# Minibinder variants against ribonuclease P protein

The target was the ribonuclease P protein component from Pseudobdellovibrionaceae.

Target sequence: MANKVYPLKRSSNFKEAALGGKKQRLSSWITLHIVDSVDTKNYFGITASGKVGNAVIRNKLKRWVRNCVRTEIWPEKLQSKTIVFVFRPQAKESFYYDLKFKEFLELYQKI

Starting binder: MTKEELRREYARIVEEIISVIDTIRVGILFYKQDHKNSEDEEEAEEARRLYKSLERLEDALVRLLMAFFRLKDAA

This is the structural model for those sequences.
């Protein structure tokens, strides 16, 4: 079974390792929070504060992550990991409004 | 301390603040999921109180971060 990745549903998937996880800064606007899964499965979560944008912007970013997780290869180094995509606050309010999916895809492929 | 050393120190502080915010965002995500998905009313209410507290903390840290962005730009 190739690399099935599950959406994160409960804190028990992450709870005890949350503060001890590894962080990977993909860019000025995305950090990955990477922890060992409590089981052997791959999980992903997505979070963005209200400072990132309105619900339309935040849902767009969530769609980008879900699309990449579904269609791109899950890296070997991330097997049995729980990954949270954290979209970071930016000084410019319009920063995320102007972003394109291609910019996200290129970062995802460098994980 | 030189100007370049001061700029590097400000950048280091900004990154530390953002790193704390990143961690808080993960906690908010998890407690929001527990609030939404718990069948135990007391557990759900406790999760709600926790993520609300984390949201207030994040808001304060984001405000601090924006102050540092302004300071960096002014220097």
């Amino acid at each position: 079974m190739a690399n099935k990745v599950y959406p994160l549903k409960r804190s028990s998937n992450f709870k005890e390792a949350a503060l001890g996880g590894k962080k990977q800064r993909l860019s000025s606007w995305i950090t990955l929070h990477i922890v060992d899964s409590v089981d052997t499965k791959n999980y992903f979560g997505i979070t963005a504060s209200g400072k990132v944008g309105n619900a339309v912007i935040r849902n767009k970013l969530k769609r980008w992550v879900r699309n990449c997780v579904r269609t791109e290869i899950w890296p070997e180094k991330l097997q049995s990991k729980t990954i949270v995509f954290v979209f970071r606050p930016q000084a410019k309010e319009s920063f995320y409004y102007d972003l394109k999916f291609k910019e996200f895809l290129e970062l995802y492929q460098k994980i | 301390m030189t100007k370049e050393e001061l700029r590097r120190e400000y950048a280091r502080i900004v990154e530390e603040i953002i790193s704390v915010i990143d961690t808080i965002r993960v906690g908010i995500l998890f407690y929001k999921q527990d609030h939404k998905n718990s069948e135990d009313e007391e557990e759900a209410e406790e999760a709600r109180r926790l993520y609300k507290s984390l949201e207030r903390l994040e808001d304060a840290l984001v405000r601090l971060l924006m102050a540092f962005f302004r300071l960096k730009d002014a220097a």

All structures and binding outcomes here were predicted by computation, not measured.

## 1. V26L and D34N

Predicted affinity after the binder mutations V to L at position 26 and D to N at position 34 turned out far lower. On the first helix, V26 had rested against the target's F14, H33 and V84, while D34 hydrogen-bonded to target S11. The mutant could not be placed reliably. Leucine may have crowded a snug site, but neither mutation was tested alone. The starting binder remained the current lead.

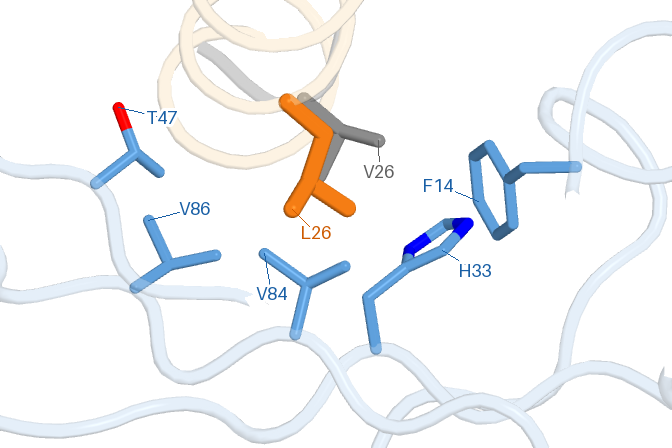
V26L overlaid on the earlier pose near target F14, H33 and V84, with the old side chain gray, the new one orange and target residues blue. The close-ups each come from a single predicted structure, whose polar contacts are dashed; only those that persist from model to model count as bonds in the text.

## 2. R25N

When R to N at position 25 was introduced, predicted binding improved greatly. Arginine had hydrogen-bonded to target T47 and the A48 backbone, and touched S49 and V86. Asparagine made just a backbone hydrogen bond with T47, but binder I21 now reached target P89, and binder E58 bonded to the target's G50 backbone. Removing a long, positive side chain plausibly let the helices settle better against this basic target. This mutant became the current lead.

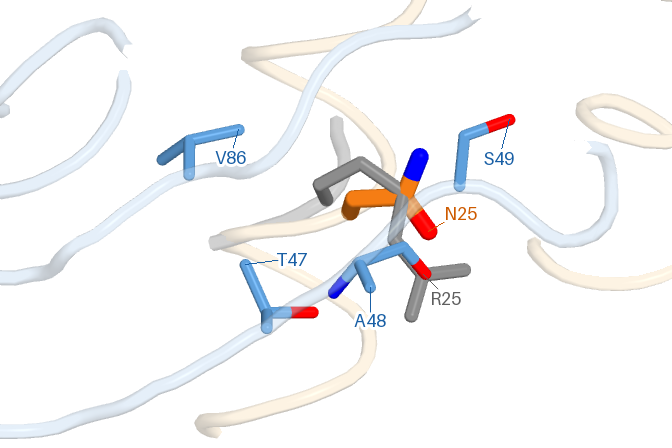
R25N beside target T47, A48, S49 and V86.

## 3. V26A, F30W and E58H

The mutant with V to A at position 26, F to W at position 30 and E to H at position 58 was predicted to bind far less tightly than the current lead. V26 had contacted target A18, H33 and V84, F30 had covered target L8 and F14, and E58 had bonded to target S49 and G50. No dependable complex emerged. Alanine may have left a gap, or tryptophan may have been too bulky.

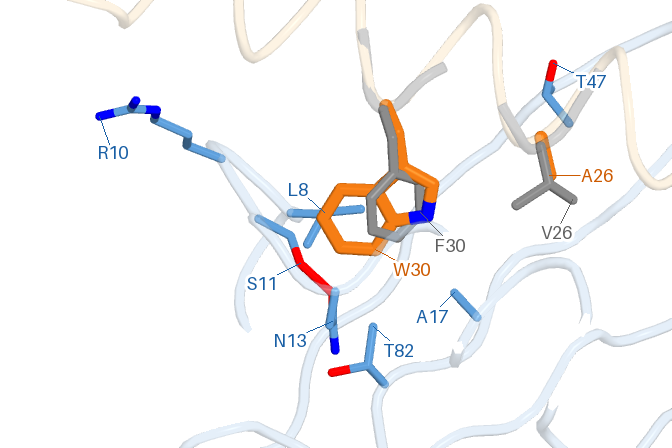
F30W and V26A overlaid on the earlier pose near target L8, S11, A17 and T47.

## 4. E58D and F69I

In predicted binding, E to D at position 58 with F to I at position 69 made the binder far inferior to the current lead. Both lay on the second helix. The shorter D58 kept a hydrogen bond to target S49 but missed the G50 backbone, and I69 lost phenylalanine's contact with target Q90 and A91. Lost reach at either position could explain the decline.

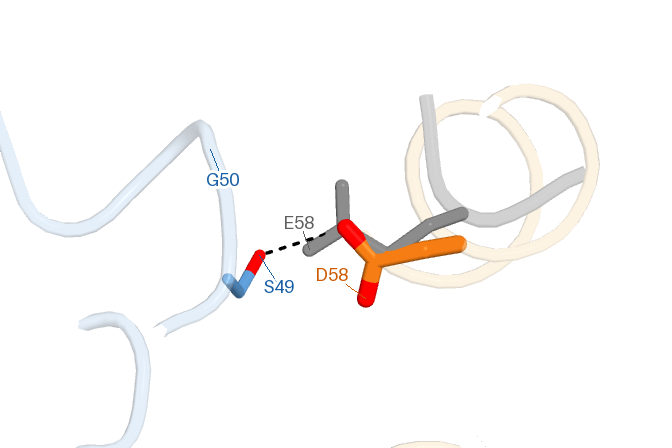
E58D beside target S49 and G50.

## 5. D22I and F30N

Under D to I at position 22 and F to N at position 30, computed affinity fell sharply. D22 had formed a salt bridge with target R88, and F30 had lain against target L8 and F14. The mutant had no trustworthy binding geometry, perhaps because it offered a hydrocarbon to a charged site and an amide to a hydrophobic one.

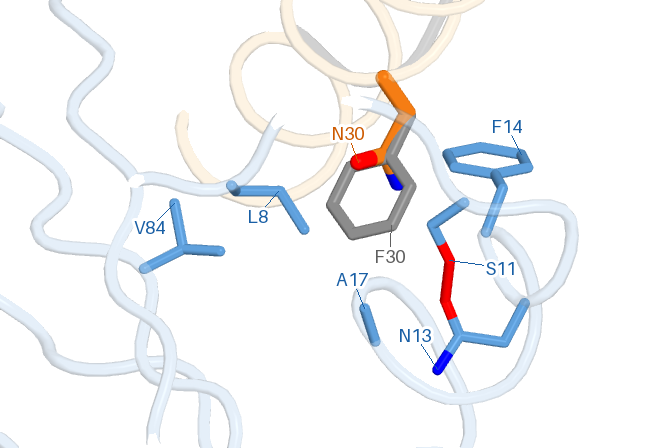
F30N overlaid on the earlier pose near target L8, F14 and V84.

## 6. E43T

Predicted affinity following E to T at position 43 was essentially unchanged. E43 had formed a salt bridge with target R10, whereas threonine made no lasting contact. That ion pair apparently contributed little, as is common when water competes for the charges. The current lead kept E43.

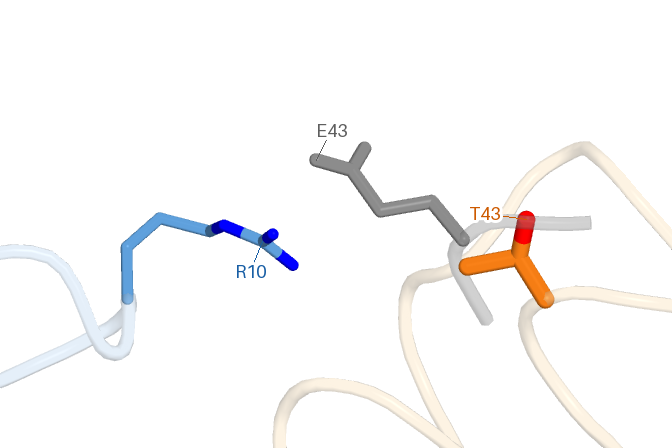
E43T beside target R10.

## 7. I18Q, Q33I and N37E

When I to Q at position 18, Q to I at position 33 and N to E at position 37 were introduced, modelled binding improved. Q18 stayed against target R88 and P89 and added a hydrogen bond to the P89 backbone. Q33 had only grazed the target's L8, K9 and R10 loop, whereas I33 nestled against it and target F14. At position 37, the hydrogen bond moved from the target's K9 backbone to that of R10. Any of these could have helped, and all three entered the current lead.

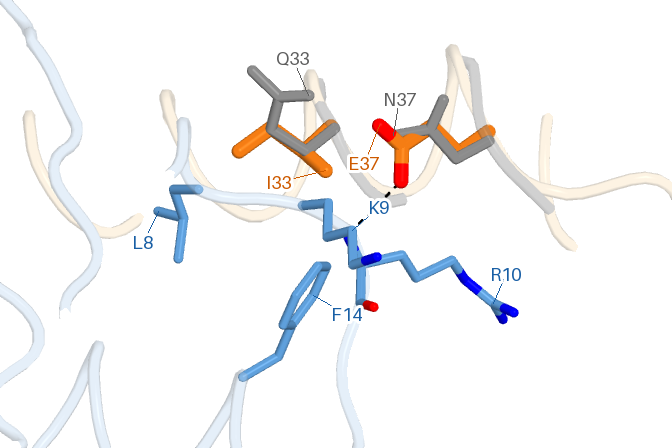
Q33I and N37E beside target L8, K9, R10 and F14.

## 8. Q18S

The mutant with Q to S at position 18 was predicted to bind about as tightly as the current lead. Serine lost the hydrogen bond to target P89 and only brushed R88, suggesting that glutamine's contacts were dispensable. Q18 was nevertheless retained.

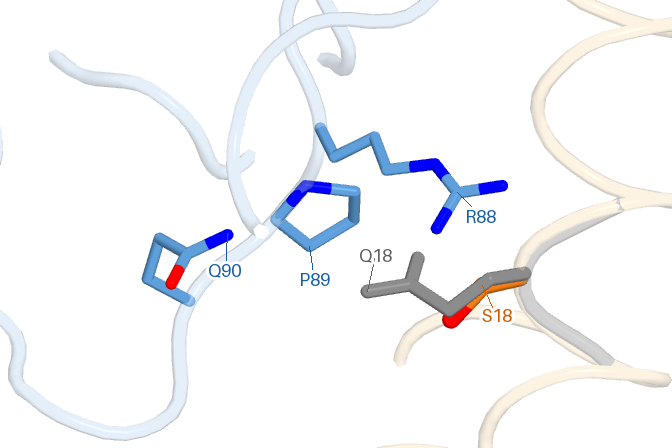
Q18S beside target R88, P89 and Q90.

## 9. D22S and I33T

For expected binding, D to S at position 22 with I to T at position 33 left the binder inferior to the current lead. S22 hydrogen-bonded to target H33 but gave up the salt bridge to R88. T33 still touched target K9 and R10 but no longer the hydrophobic L8 and F14. The new hydrogen bond apparently did not repay these losses.

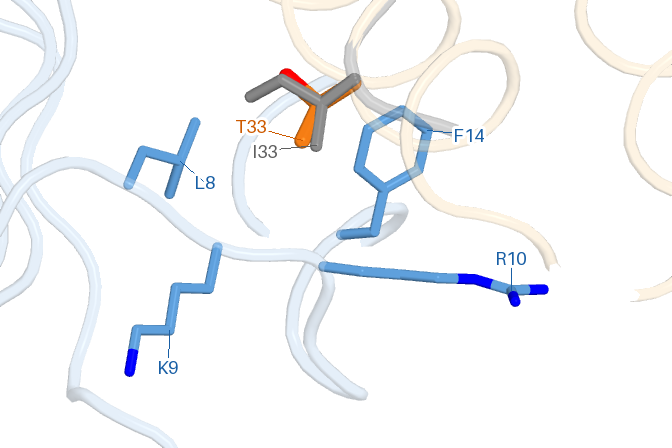
I33T beside target L8, K9, R10 and F14.

## 10. Q18W and E37I

Under Q to W at position 18 and E to I at position 37, predicted affinity went down. W18 lay against target R88 and P89 without glutamine's hydrogen bond, while I37 lost the bond to the target's R10 backbone and scarcely met that loop. Since serine had been tolerated at position 18, the lost E37 interaction or tryptophan's bulk seemed likelier causes than the missing P89 bond.

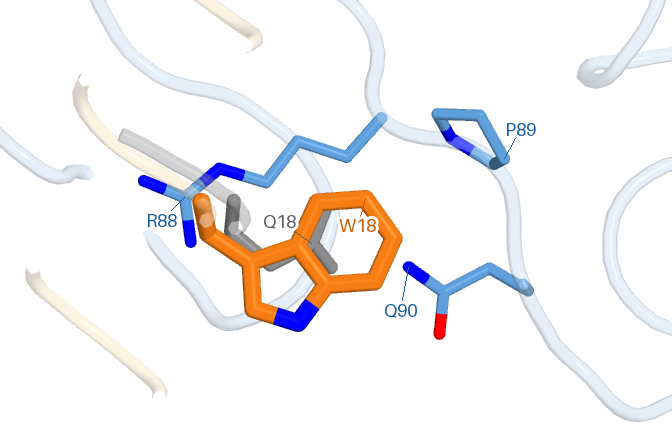
Q18W beside target R88, P89 and Q90.

## 11. D22L, I33S and D34Q

Computed affinity following D to L at position 22, I to S at position 33 and D to Q at position 34 turned out far lower. D22 and D34 had paired with target R88 and R10 respectively, and I33 had covered target L8 and F14. No convincing bound arrangement remained, possibly because charge pairing and hydrophobic surface were removed together.

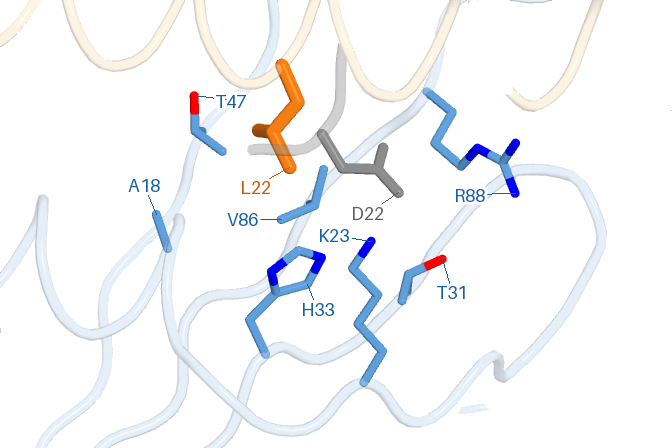
D22L among target K23, T31, H33, V86 and R88.

## 12. N25T, F30M and E37D

When N to T at position 25, F to M at position 30 and E to D at position 37 were introduced, predicted binding weakened. T25 touched target T47 and A48 without the earlier backbone hydrogen bond. F30 had reached target L8, F14, A17, A18 and V84, but M30 met only S11 and F14. D37 lost steady contact with the target, probably because it was too short. The individual costs could not be separated.

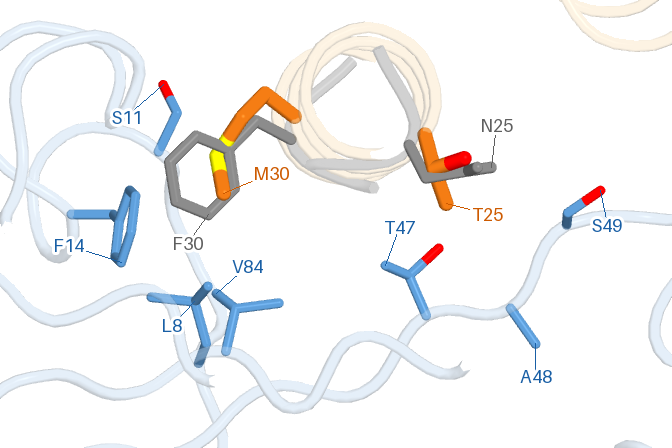
F30M and N25T near target L8, S11, F14, T47 and A48.

## 13. D22Q and I33L

The mutant with D to Q at position 22 and I to L at position 33 was expected to bind far less tightly than the current lead. Neutral Q22 touched target K23, T31 and V86 but could not replace the salt bridge to R88. Of isoleucine's partners, L33 kept only target L8. Charge at the first site and side-chain branching at the second may both have mattered.

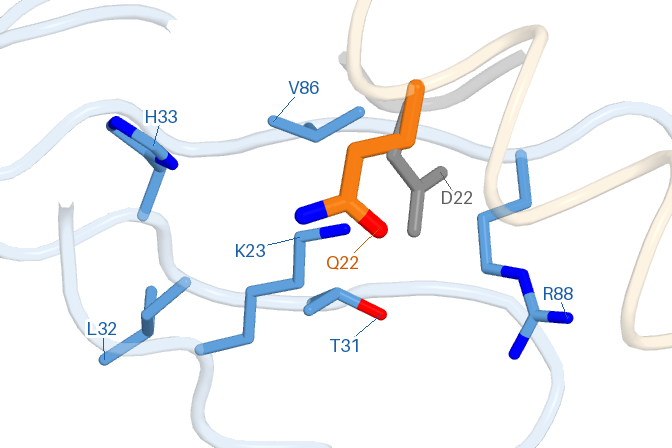
D22Q among target K23, T31, V86 and R88.

## 14. D34I

In modelled binding, D to I at position 34 put the binder on par with the current lead. Aspartate had touched target F14 and formed a salt bridge with R10, whereas isoleucine only skimmed R10. Binder F30 also shed several contacts, while V26 gained target A18. The contacts did not explain why these losses cost so little. The current lead was unchanged.

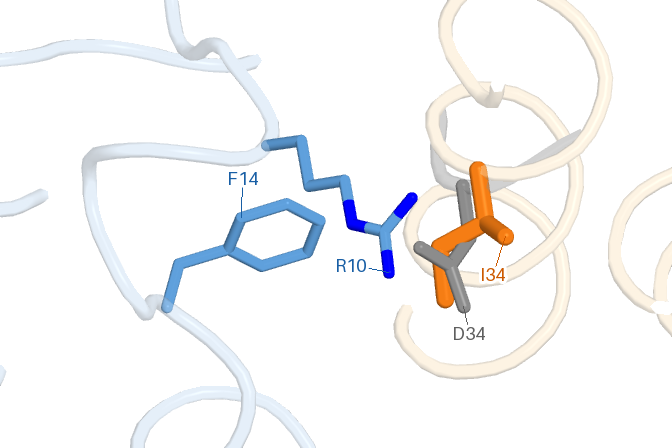
D34I beside target R10 and F14.

## 15. D34I and V62Y

Under D to I at position 34 and V to Y at position 62, predicted affinity went up. Because I34 alone had been neutral, tyrosine was the likely source of the gain. It met the same target residues as valine, K51 and P89, but its ring presumably covered more of their surface. Nearby on the second helix, D59 gained contact with target K51, and M66 with target A91. Both mutations entered the current lead.

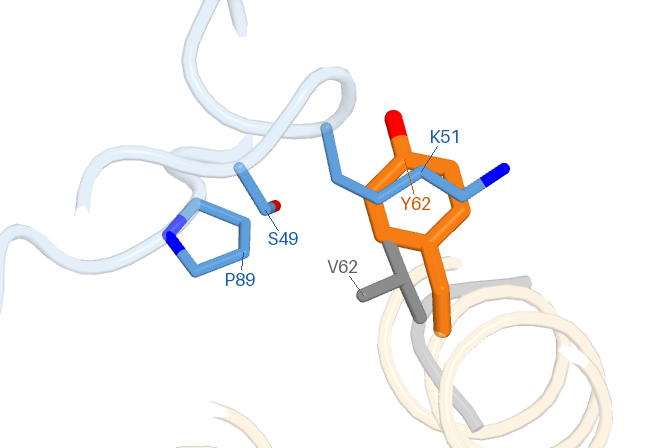
V62Y beside target S49, K51 and P89.

## 16. E15Y and E37D

Predicted affinity following E to Y at position 15 and E to D at position 37 turned out far lower. E15 had formed salt bridges with target R25 and R88, and E37 had bonded to the target's R10 backbone. Neither replacement held a stable contact, and binder Q18 and D22 lost hydrogen bonds too. Lost charge and shortened reach probably loosened both ends of the first helix's binding face.

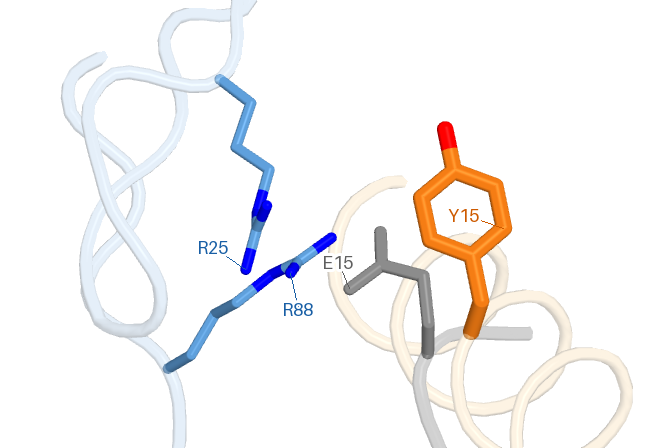
E15Y beside target R25 and R88.

## What the predictions favored

The best design was mutant 15, predicted to bind far better than the start. It carried Q18, N25, I33, I34, E37 and Y62.

Final binder: MTKEELRREYARIVEEIQSVIDTINVGILFYKIIHKESEDEEEAEEARRLYKSLERLEDALYRLLMAFFRLKDAA

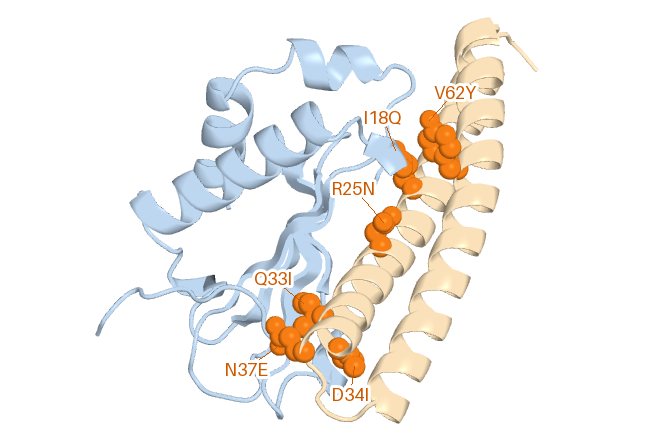
The final complex, with the target pale blue, the binder pale orange and side chains that differ from the start as orange spheres.

The predictions favored a first helix with acidic E15 and D22 facing target R88, and hydrophobic V26, L29, F30 and I33 covering the target surface around L8 and V84. They also favored E37, long enough to reach the target's R10 backbone. On the second helix, they favored E58 near target S49, aromatic Y62 against target K51 and P89, and aromatic F69 against target Q90 and A91. The clearest individual preferences were asparagine over arginine at position 25 and tyrosine over valine at position 62. Binder positions 18, 34 and 43 each tolerated a substitution.

The warnings came from combined mutations, so they were less certain for any one position. The predictions disfavored neutralizing binder E15 or D22, shortening E37 or E58, resizing V26, and replacing F30, I33 or F69 with side chains of different shape or greater polarity.